A nanobody against a coral eL8/eL30/eS12/Gadd45 domain protein

The starting design was a nanobody modelled with its CDR loops against helices and loops of the target, a ribosomal protein eL8/eL30/eS12/Gadd45 domain-containing protein from Scleractinia. All structures and binding effects here are a prediction model's presumably sensible estimates, not measurements.

Target sequence: MTQETIENETDEFCRENMGDMVHRLKIRWALQEVLNQAQINGHLVCGVHDAANELAVDLDTIGLCVLVENPRADAGIQVHCRLIEAYCWECAIPVIKVNNSCKLSEMTKHHMMLREPLHCVLVKNLSSDVESVSTLLQFARHSPAPLLKIT

Starting nanobody: QVQLQESGGGLEQAGDSLRLSCAASGLDFYESRMGWFRQAPGKEREFVAYIEWFRGRTYYTNSVKGRFTISRDNAKNTVYLQMNSLKPEDTAVYYCARLRRGSTENPLPAADYWGQGTQVTVSS

Structure prediction before any mutation:
Amino acid sequence: MTQETIENETDEFCRENMGDMVHRLKIRWALQEVLNQAQINGHLVCGVHDAANELAVDLDTIGLCVLVENPRADAGIQVHCRLIEAYCWECAIPVIKVNNSCKLSEMTKHHMMLREPLHCVLVKNLSSDVESVSTLLQFARHSPAPLLKIT
Amino acid sequence: QVQLQESGGGLEQAGDSLRLSCAASGLDFYESRMGWFRQAPGKEREFVAYIEWFRGRTYYTNSVKGRFTISRDNAKNTVYLQMNSLKPEDTAVYYCARLRRGSTENPLPAADYWGQGTQVTVSS
Repeated sequence: MTQETIENETDEFCRENMGDMVHRLKIRWALQEVLNQAQINGHLVCGVHDAANELAVDLDTIGLCVLVENPRADAGIQVHCRLIEAYCWECAIPVIKVNNSCKLSEMTKHHMMLREPLHCVLVKNLSSDVESVSTLLQFARHSPAPLLKIT
Repeated sequence: QVQLQESGGGLEQAGDSLRLSCAASGLDFYESRMGWFRQAPGKEREFVAYIEWFRGRTYYTNSVKGRFTISRDNAKNTVYLQMNSLKPEDTAVYYCARLRRGSTENPLPAADYWGQGTQVTVSS
């Protein structure tokens, strides 16, 4: 689909819905790109226990925290995620929430190595010079921990 | 390499205003807190204010609340300290610093990069 085709199909309602979808796809794509590069470079910390430990020992290198919002997760996982979120807020670490543990595992290529759902990922050593990083950080600034729906 | 350069210091009369600037380079600003400290002759360096980059939250020592305002300009990678209602007790060398993440209780131990300082003198 071309940019002209999108514009030709617009009325006010259609344009708003299409713009909303394009925006979410842009954020989703930026997240995938950031996670890909971090995985390649060895800059991912996956899992609530490893994330909590890394926050304690190497805080200054943490650029982004991705949490899964899952009200049906184990109570211990939910408590750890809430504690991680609160600590990130205090330390000014950007937080993005996603709605799908299985998809997050796929995006990090972690599904090949984990037997458990992935609920937390830290991304280390980000550079704001990278467009996809800048895109994610602008999204993360909207609210304390904005939710990105992924499919 | 991180480099911090203060400017804007000078001689002012009590009640006047002054704005300090801190130009920063070699930092990835989105992960930093930036702050101002001051040191009067014969005294220890003390915290004045900081601003966290990501959300712009600010913190002030009690003696400057309501008089000083810290702010930043992302496009210029610059942090400012607007000092209003100056008092002779504000006389000091003012330093810009980068602060590591962590507790807000005592910011001085968190400072790991420093500027050269700019003199502010307030006459009565």

Numbering runs sequentially along each chain, not by an antibody scheme, and residues are the binder's unless marked as the target's. In CDR1, D28 and Y30 lay against the target loop carrying L126 and S128. In CDR2, F54 nestled among target P94, L137, A140 and R141, while R55 and R57 leaned on target W89. In CDR3, R101 hydrogen-bonded to the target's backbone. Each mutant was made from, and compared with, the best design so far, called the incumbent.

The first mutant was Y30F/R57Y. Y30 had touched target L126, S128 and L137, hydrogen-bonding to the L126 backbone, and R57 had bonded to the backbone of target W89. Predicted binding was greatly reduced, and no reliable complex emerged. Losing the tyrosine hydroxyl or the arginine guanidinium may have cost a hydrogen bond.

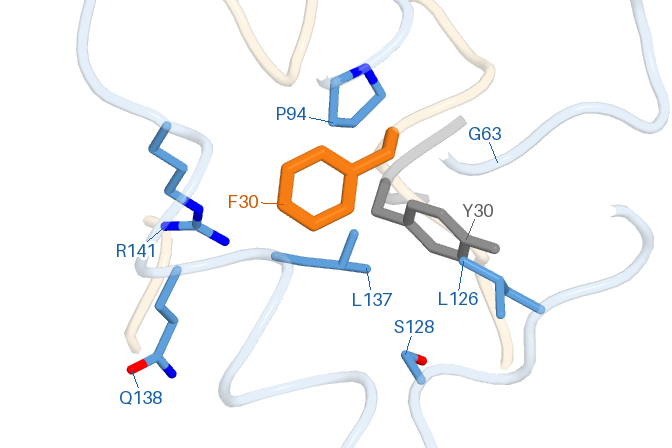
Y30F near target L126, S128 and L137, with the old side chain gray, the new one orange and target residues blue. The close-ups each come from a single predicted structure, whose polar contacts are dashed; the description keeps to bonds found in a majority of the models.

In D28N/R55Y, the aspartate had hydrogen-bonded to target S128, and the arginine had reached past target W89 to the backbone of target A140, S143 and P144. Predicted binding improved, making this the incumbent. N28 only grazed the target, while Y55 rested on target W89 and A92. An aromatic ring may suit that nonpolar patch, though either substitution could have contributed.

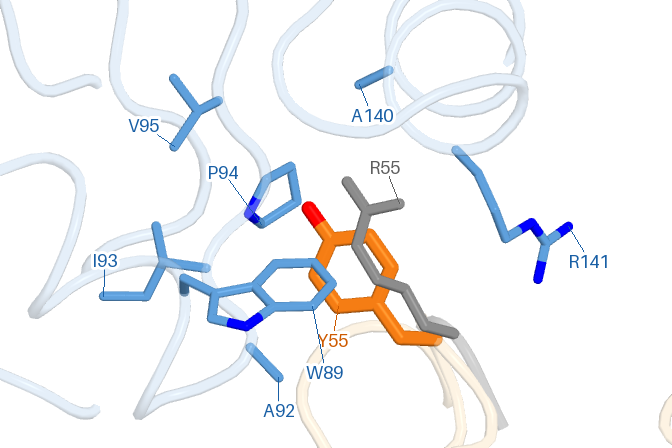
R55Y beside target W89, A92 and A140.

N28S/E52T/R101L altered the lightly engaged N28, E52 on target A92, and R101, which touched target L59, C91 and I93 and hydrogen-bonded to target D60, I62 and C91. By the model, this mutant was far less likely to bind. Its placement was uncertain. One plausible cause is that leucine's side chain cannot donate hydrogen bonds to backbone carbonyls.

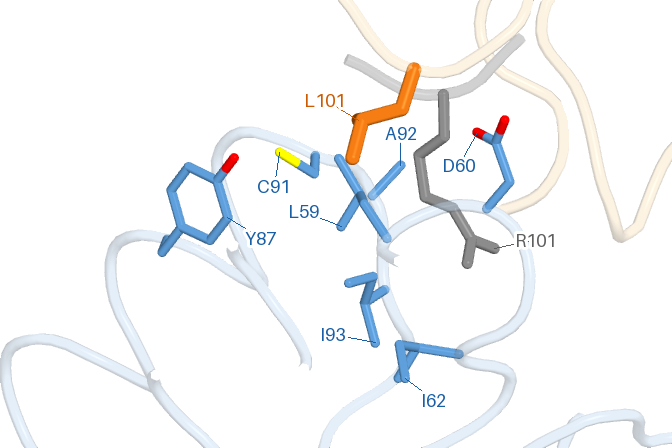
R101L overlaid on the earlier pose, near target L59, D60, I62 and C91.

E52V/F54Q/R57Y changed the residues lying on target A92, the target patch around P94 and L137, and target W89, respectively. Predicted binding fell steeply. The model found no dependable arrangement. Polar glutamine may cover the greasy patch poorly, but its effect was not isolated.

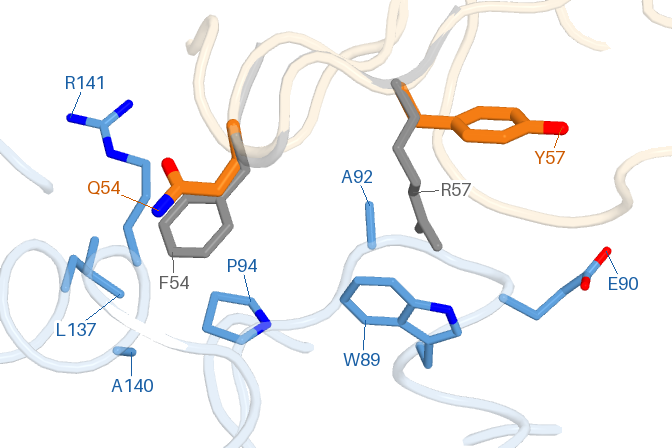
F54Q and R57Y overlaid on the earlier pose, near target W89, P94 and L137.

E52T/W53R replaced the glutamate on target A92 and a tryptophan that brushed target R141. The model rated binding much less likely and could not settle on a complex. Removing an acid while adding a base may have made an arginine-rich loop too positive.

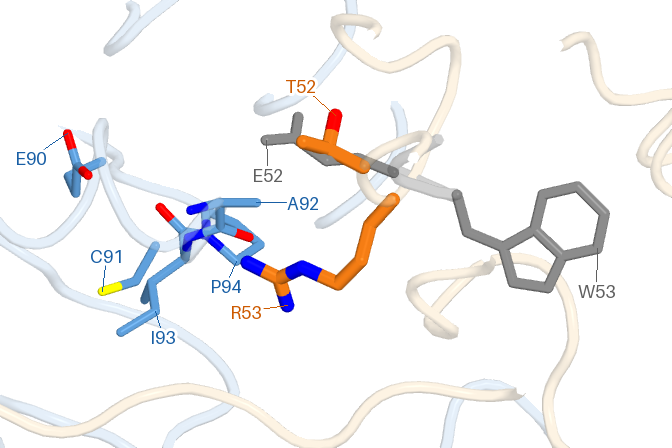
W53R and E52T overlaid on the earlier pose, near target E90, A92 and P94.

Y55Q/G102L exchanged the tyrosine on target W89 and A92 and a glycine skimming target L59 and C91. Predicted binding was sharply reduced, with no trustworthy structure to inspect. The ring's packing may have been missed, or leucine may have crowded CDR3.

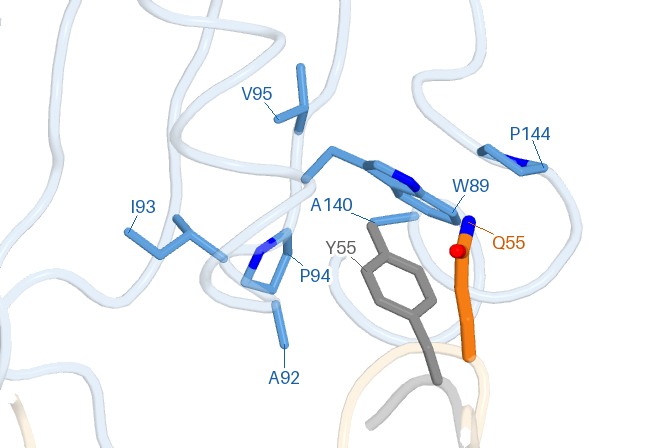
Y55Q overlaid on the earlier pose, near target W89 and A92.

In F54L/R100L/S103E, F54 had covered target P94 and L137, R100 had formed a salt bridge with target D60, and S103 had grazed target E90. Binding became far less likely by the model, which gave no convincing placement. Possible causes include a smaller side chain at 54, the lost charge pair and repulsion from target E90.

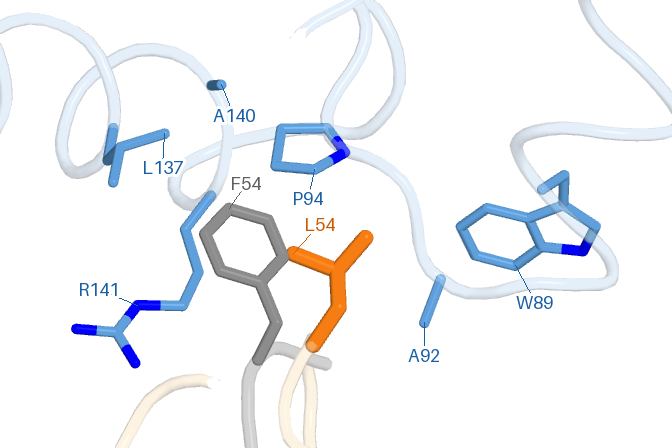
F54L overlaid on the earlier pose, among target P94, L137, A140 and R141.

E31L/R33K/L99I involved a glutamate lightly touching target D60, G63 and L126, plus two residues without steady target contact. Predicted binding improved, and the mutant became the incumbent. L31 brushed target D60, I62 and G63, while K33 and I99 stayed uninvolved. N28 and Y30 gained hydrogen bonds to the backbone of target L126 and G63, respectively, and Y30 reached target P94, although R101 stopped packing against target C91. Removing a negative charge near target D60 may have let CDR1 settle, but the substitutions were not separated.

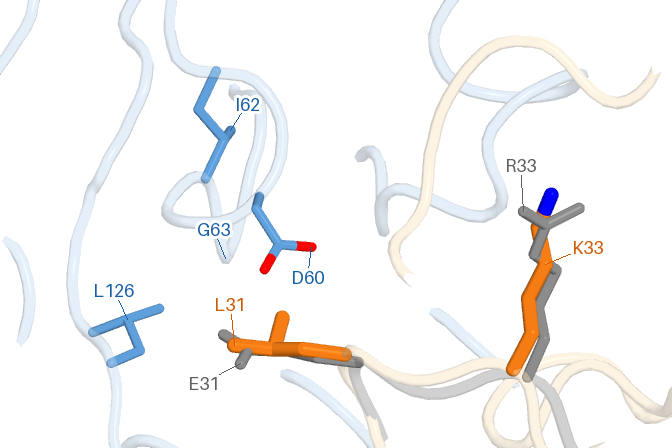
E31L and R33K with target D60, I62, G63 and L126.

Y30S/S103A/P109G replaced the tyrosine now lying against target G63, P94, S128 and L137, along with two CDR3 residues lacking stable contacts. Predicted binding was reduced. S30 scarcely reached target S128, and A103 grazed target E90. W53 gained contacts with target G63 and A92, and framework R72 no longer sat near the like-charged target R141, but this apparently did not offset losing the ring.

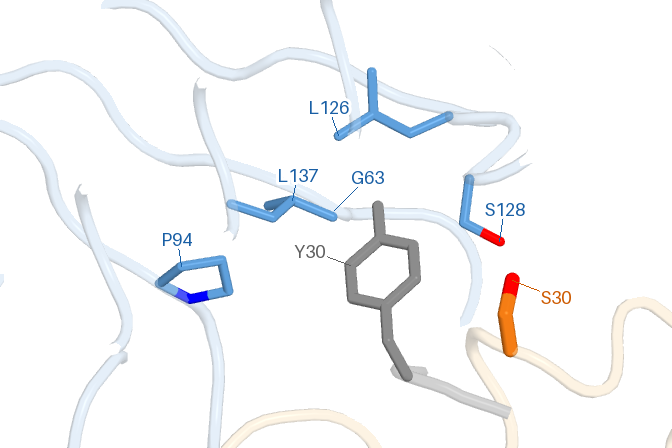
Y30S near target G63, P94, S128 and L137.

Y30S/P109G changed the same broadly engaged tyrosine and noncontacting proline while keeping S103. It was less likely to bind than the incumbent, by the model. S30 hydrogen-bonded to target S128, and W53 and R72 behaved as in the previous mutant. The loss therefore did not require S103A, and serine's small size was the likeliest explanation.

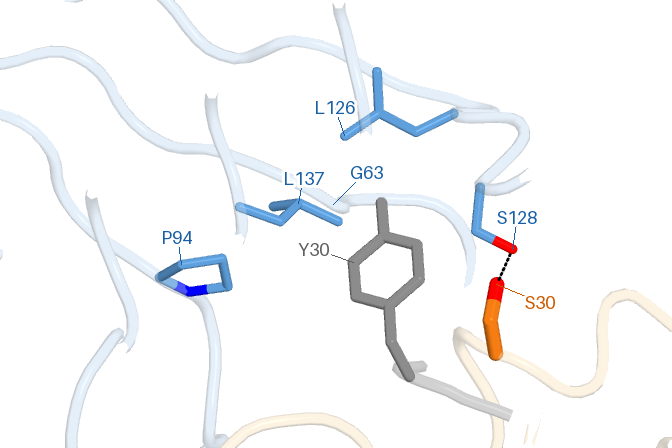
Y30S with target G63, L126 and S128.

E52I/R98K swapped the glutamate on target A92 and an arginine with no lasting target contact. Predicted binding declined. I52 still lay on target A92 and K98 remained uninvolved, so the contacts did not explain the result.

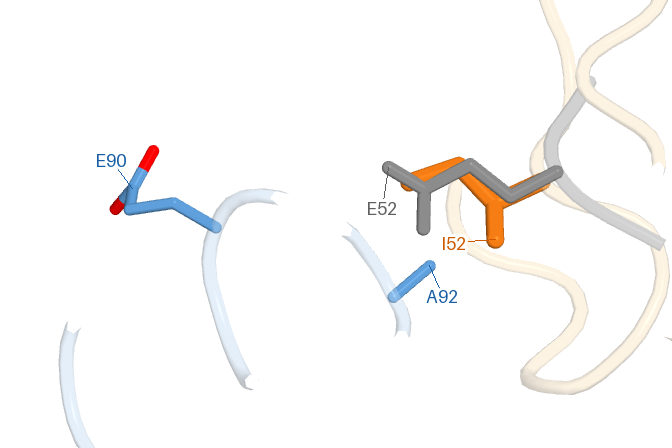
E52I beside target E90 and A92.

E52W/R57L changed that same glutamate and the arginine bonded to the backbone of target W89. The model judged binding far less likely. Both new residues touched target W89, W52 retained target A92, and L31 and R101 gained contacts, but position 57 lost its hydrogen bond. Extra nonpolar contact seemingly could not replace the original polar chemistry.

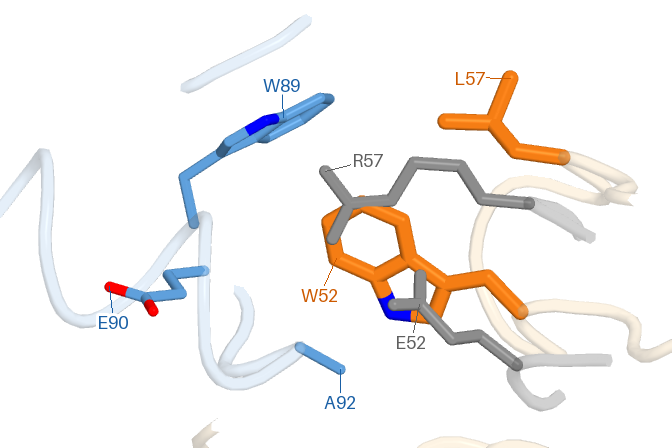
R57L and E52W near target W89, E90 and A92.

F54Q/R57K replaced the ring on target P94 and L137 and the arginine on target W89. Predicted binding dropped greatly, leaving no credible complex. Glutamine lacks the ring's nonpolar face, and lysine keeps arginine's charge without its hydrogen-bonding geometry, so either could have been responsible.

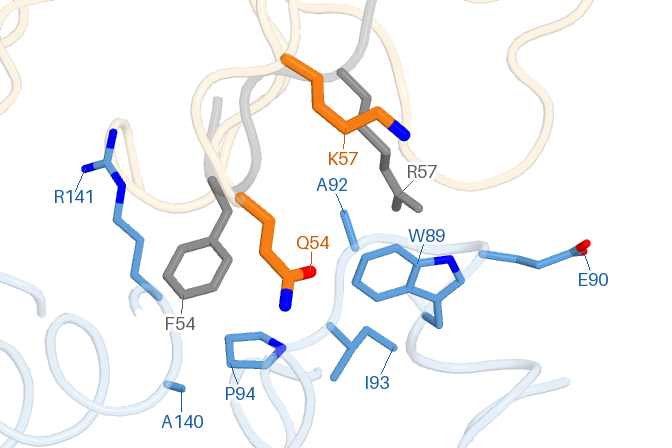
F54Q and R57K near target W89, P94 and R141.

W53I/P109G altered two residues that made no consistent target contact. The mutant was more likely to bind, by the model, and took over as incumbent. Neither new residue engaged the target, though L31 now rested on target G63. The contacts explained little, and an indirect effect on loop shape is only a possibility.

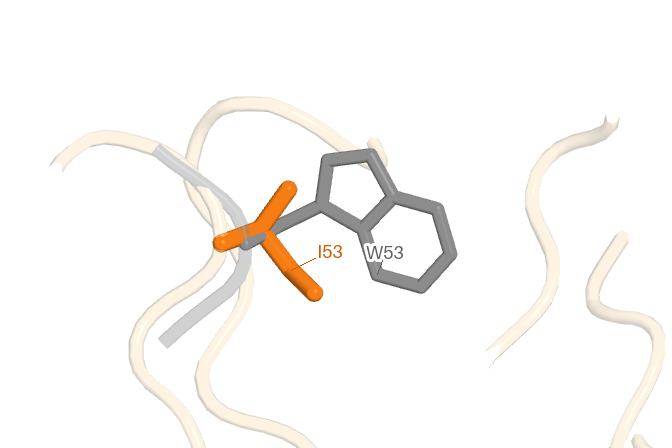
W53I, with no target residue near enough to draw.

F54H/Y55L/R57L changed the CDR2 residues spanning target W89, A92, P94, L137, A140 and R141. Predicted binding was greatly reduced. H54 kept target P94 and L137 and bonded to the backbone of target A92, but lost target A140 and R141. L55 lay on target A92 and P94, and neither leucine held target W89. N28 and Y30 also lost their hydrogen bonds as CDR1 found other contacts, suggesting that the whole binder had shifted.

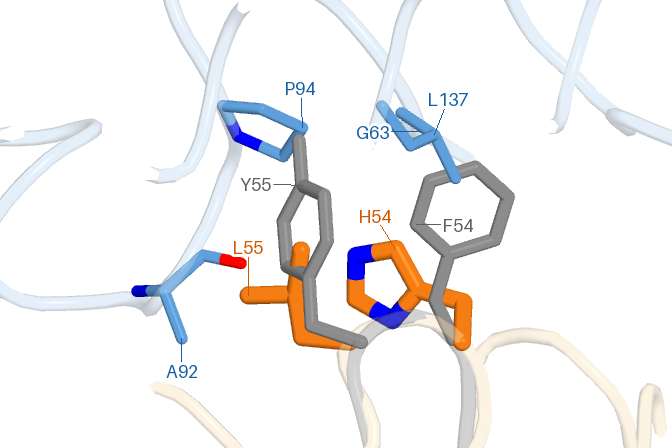
F54H and Y55L near target A92, P94 and L137, with the old binder overlaid on the new pose.

I53W/Y55R restored two starting residues, replacing the noncontacting isoleucine and the tyrosine on target W89 and A92. By the model, binding was much less likely. R55 touched target W89 and regained its bonds to the backbone of target A140, S143 and P144, but Y30 left target P94 and R101 lost its bond to the backbone of target D60. Local hydrogen bonds may have come at the expense of overall fit, although I53W could share the blame.

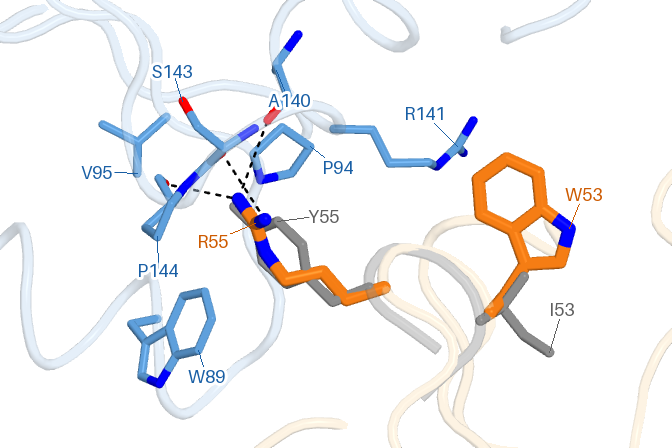
Y55R and I53W with target W89, A140, S143 and P144.

The best design overall was thus the incumbent produced by W53I/P109G. It carried D28N/E31L/R33K/W53I/R55Y/L99I/P109G relative to the start, with greatly improved predicted binding and a confidently modelled interface.

Final nanobody: QVQLQESGGGLEQAGDSLRLSCAASGLNFYLSKMGWFRQAPGKEREFVAYIEIFYGRTYYTNSVKGRFTISRDNAKNTVYLQMNSLKPEDTAVYYCARIRRGSTENPLGAADYWGQGTQVTVSS

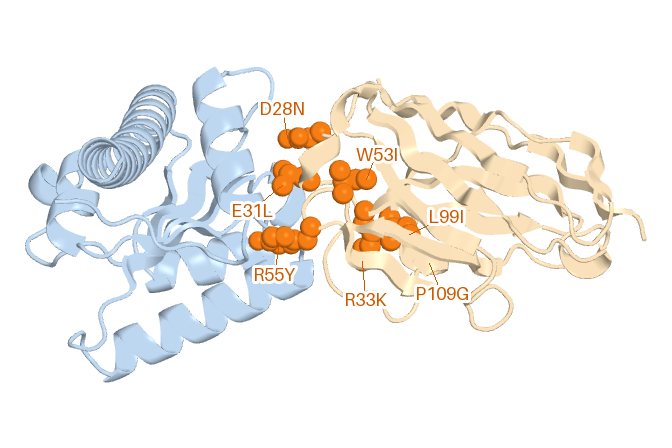
The final complex, with the target pale blue, the binder pale orange and side chains differing from the start as orange spheres.

The predictions favor a binder that lays aromatic rings on this target's nonpolar patches: Y30 and F54 around target P94 and L137, and Y55 on target W89 and A92. Around these, they favor hydrogen bonds to exposed backbone, from N28 to target L126, Y30 to target G63, R57 to target W89, and R101 to target L59, D60 and I62. They also favor keeping glutamate at 52, for unclear reasons, and possibly an uncharged residue at 31, near target D60.

They disfavor smaller or nonaromatic replacements for the rings, histidine at 54, and replacing the arginines at 57 and 101. Because every mutant combined substitutions, these preferences for individual positions remain inferences.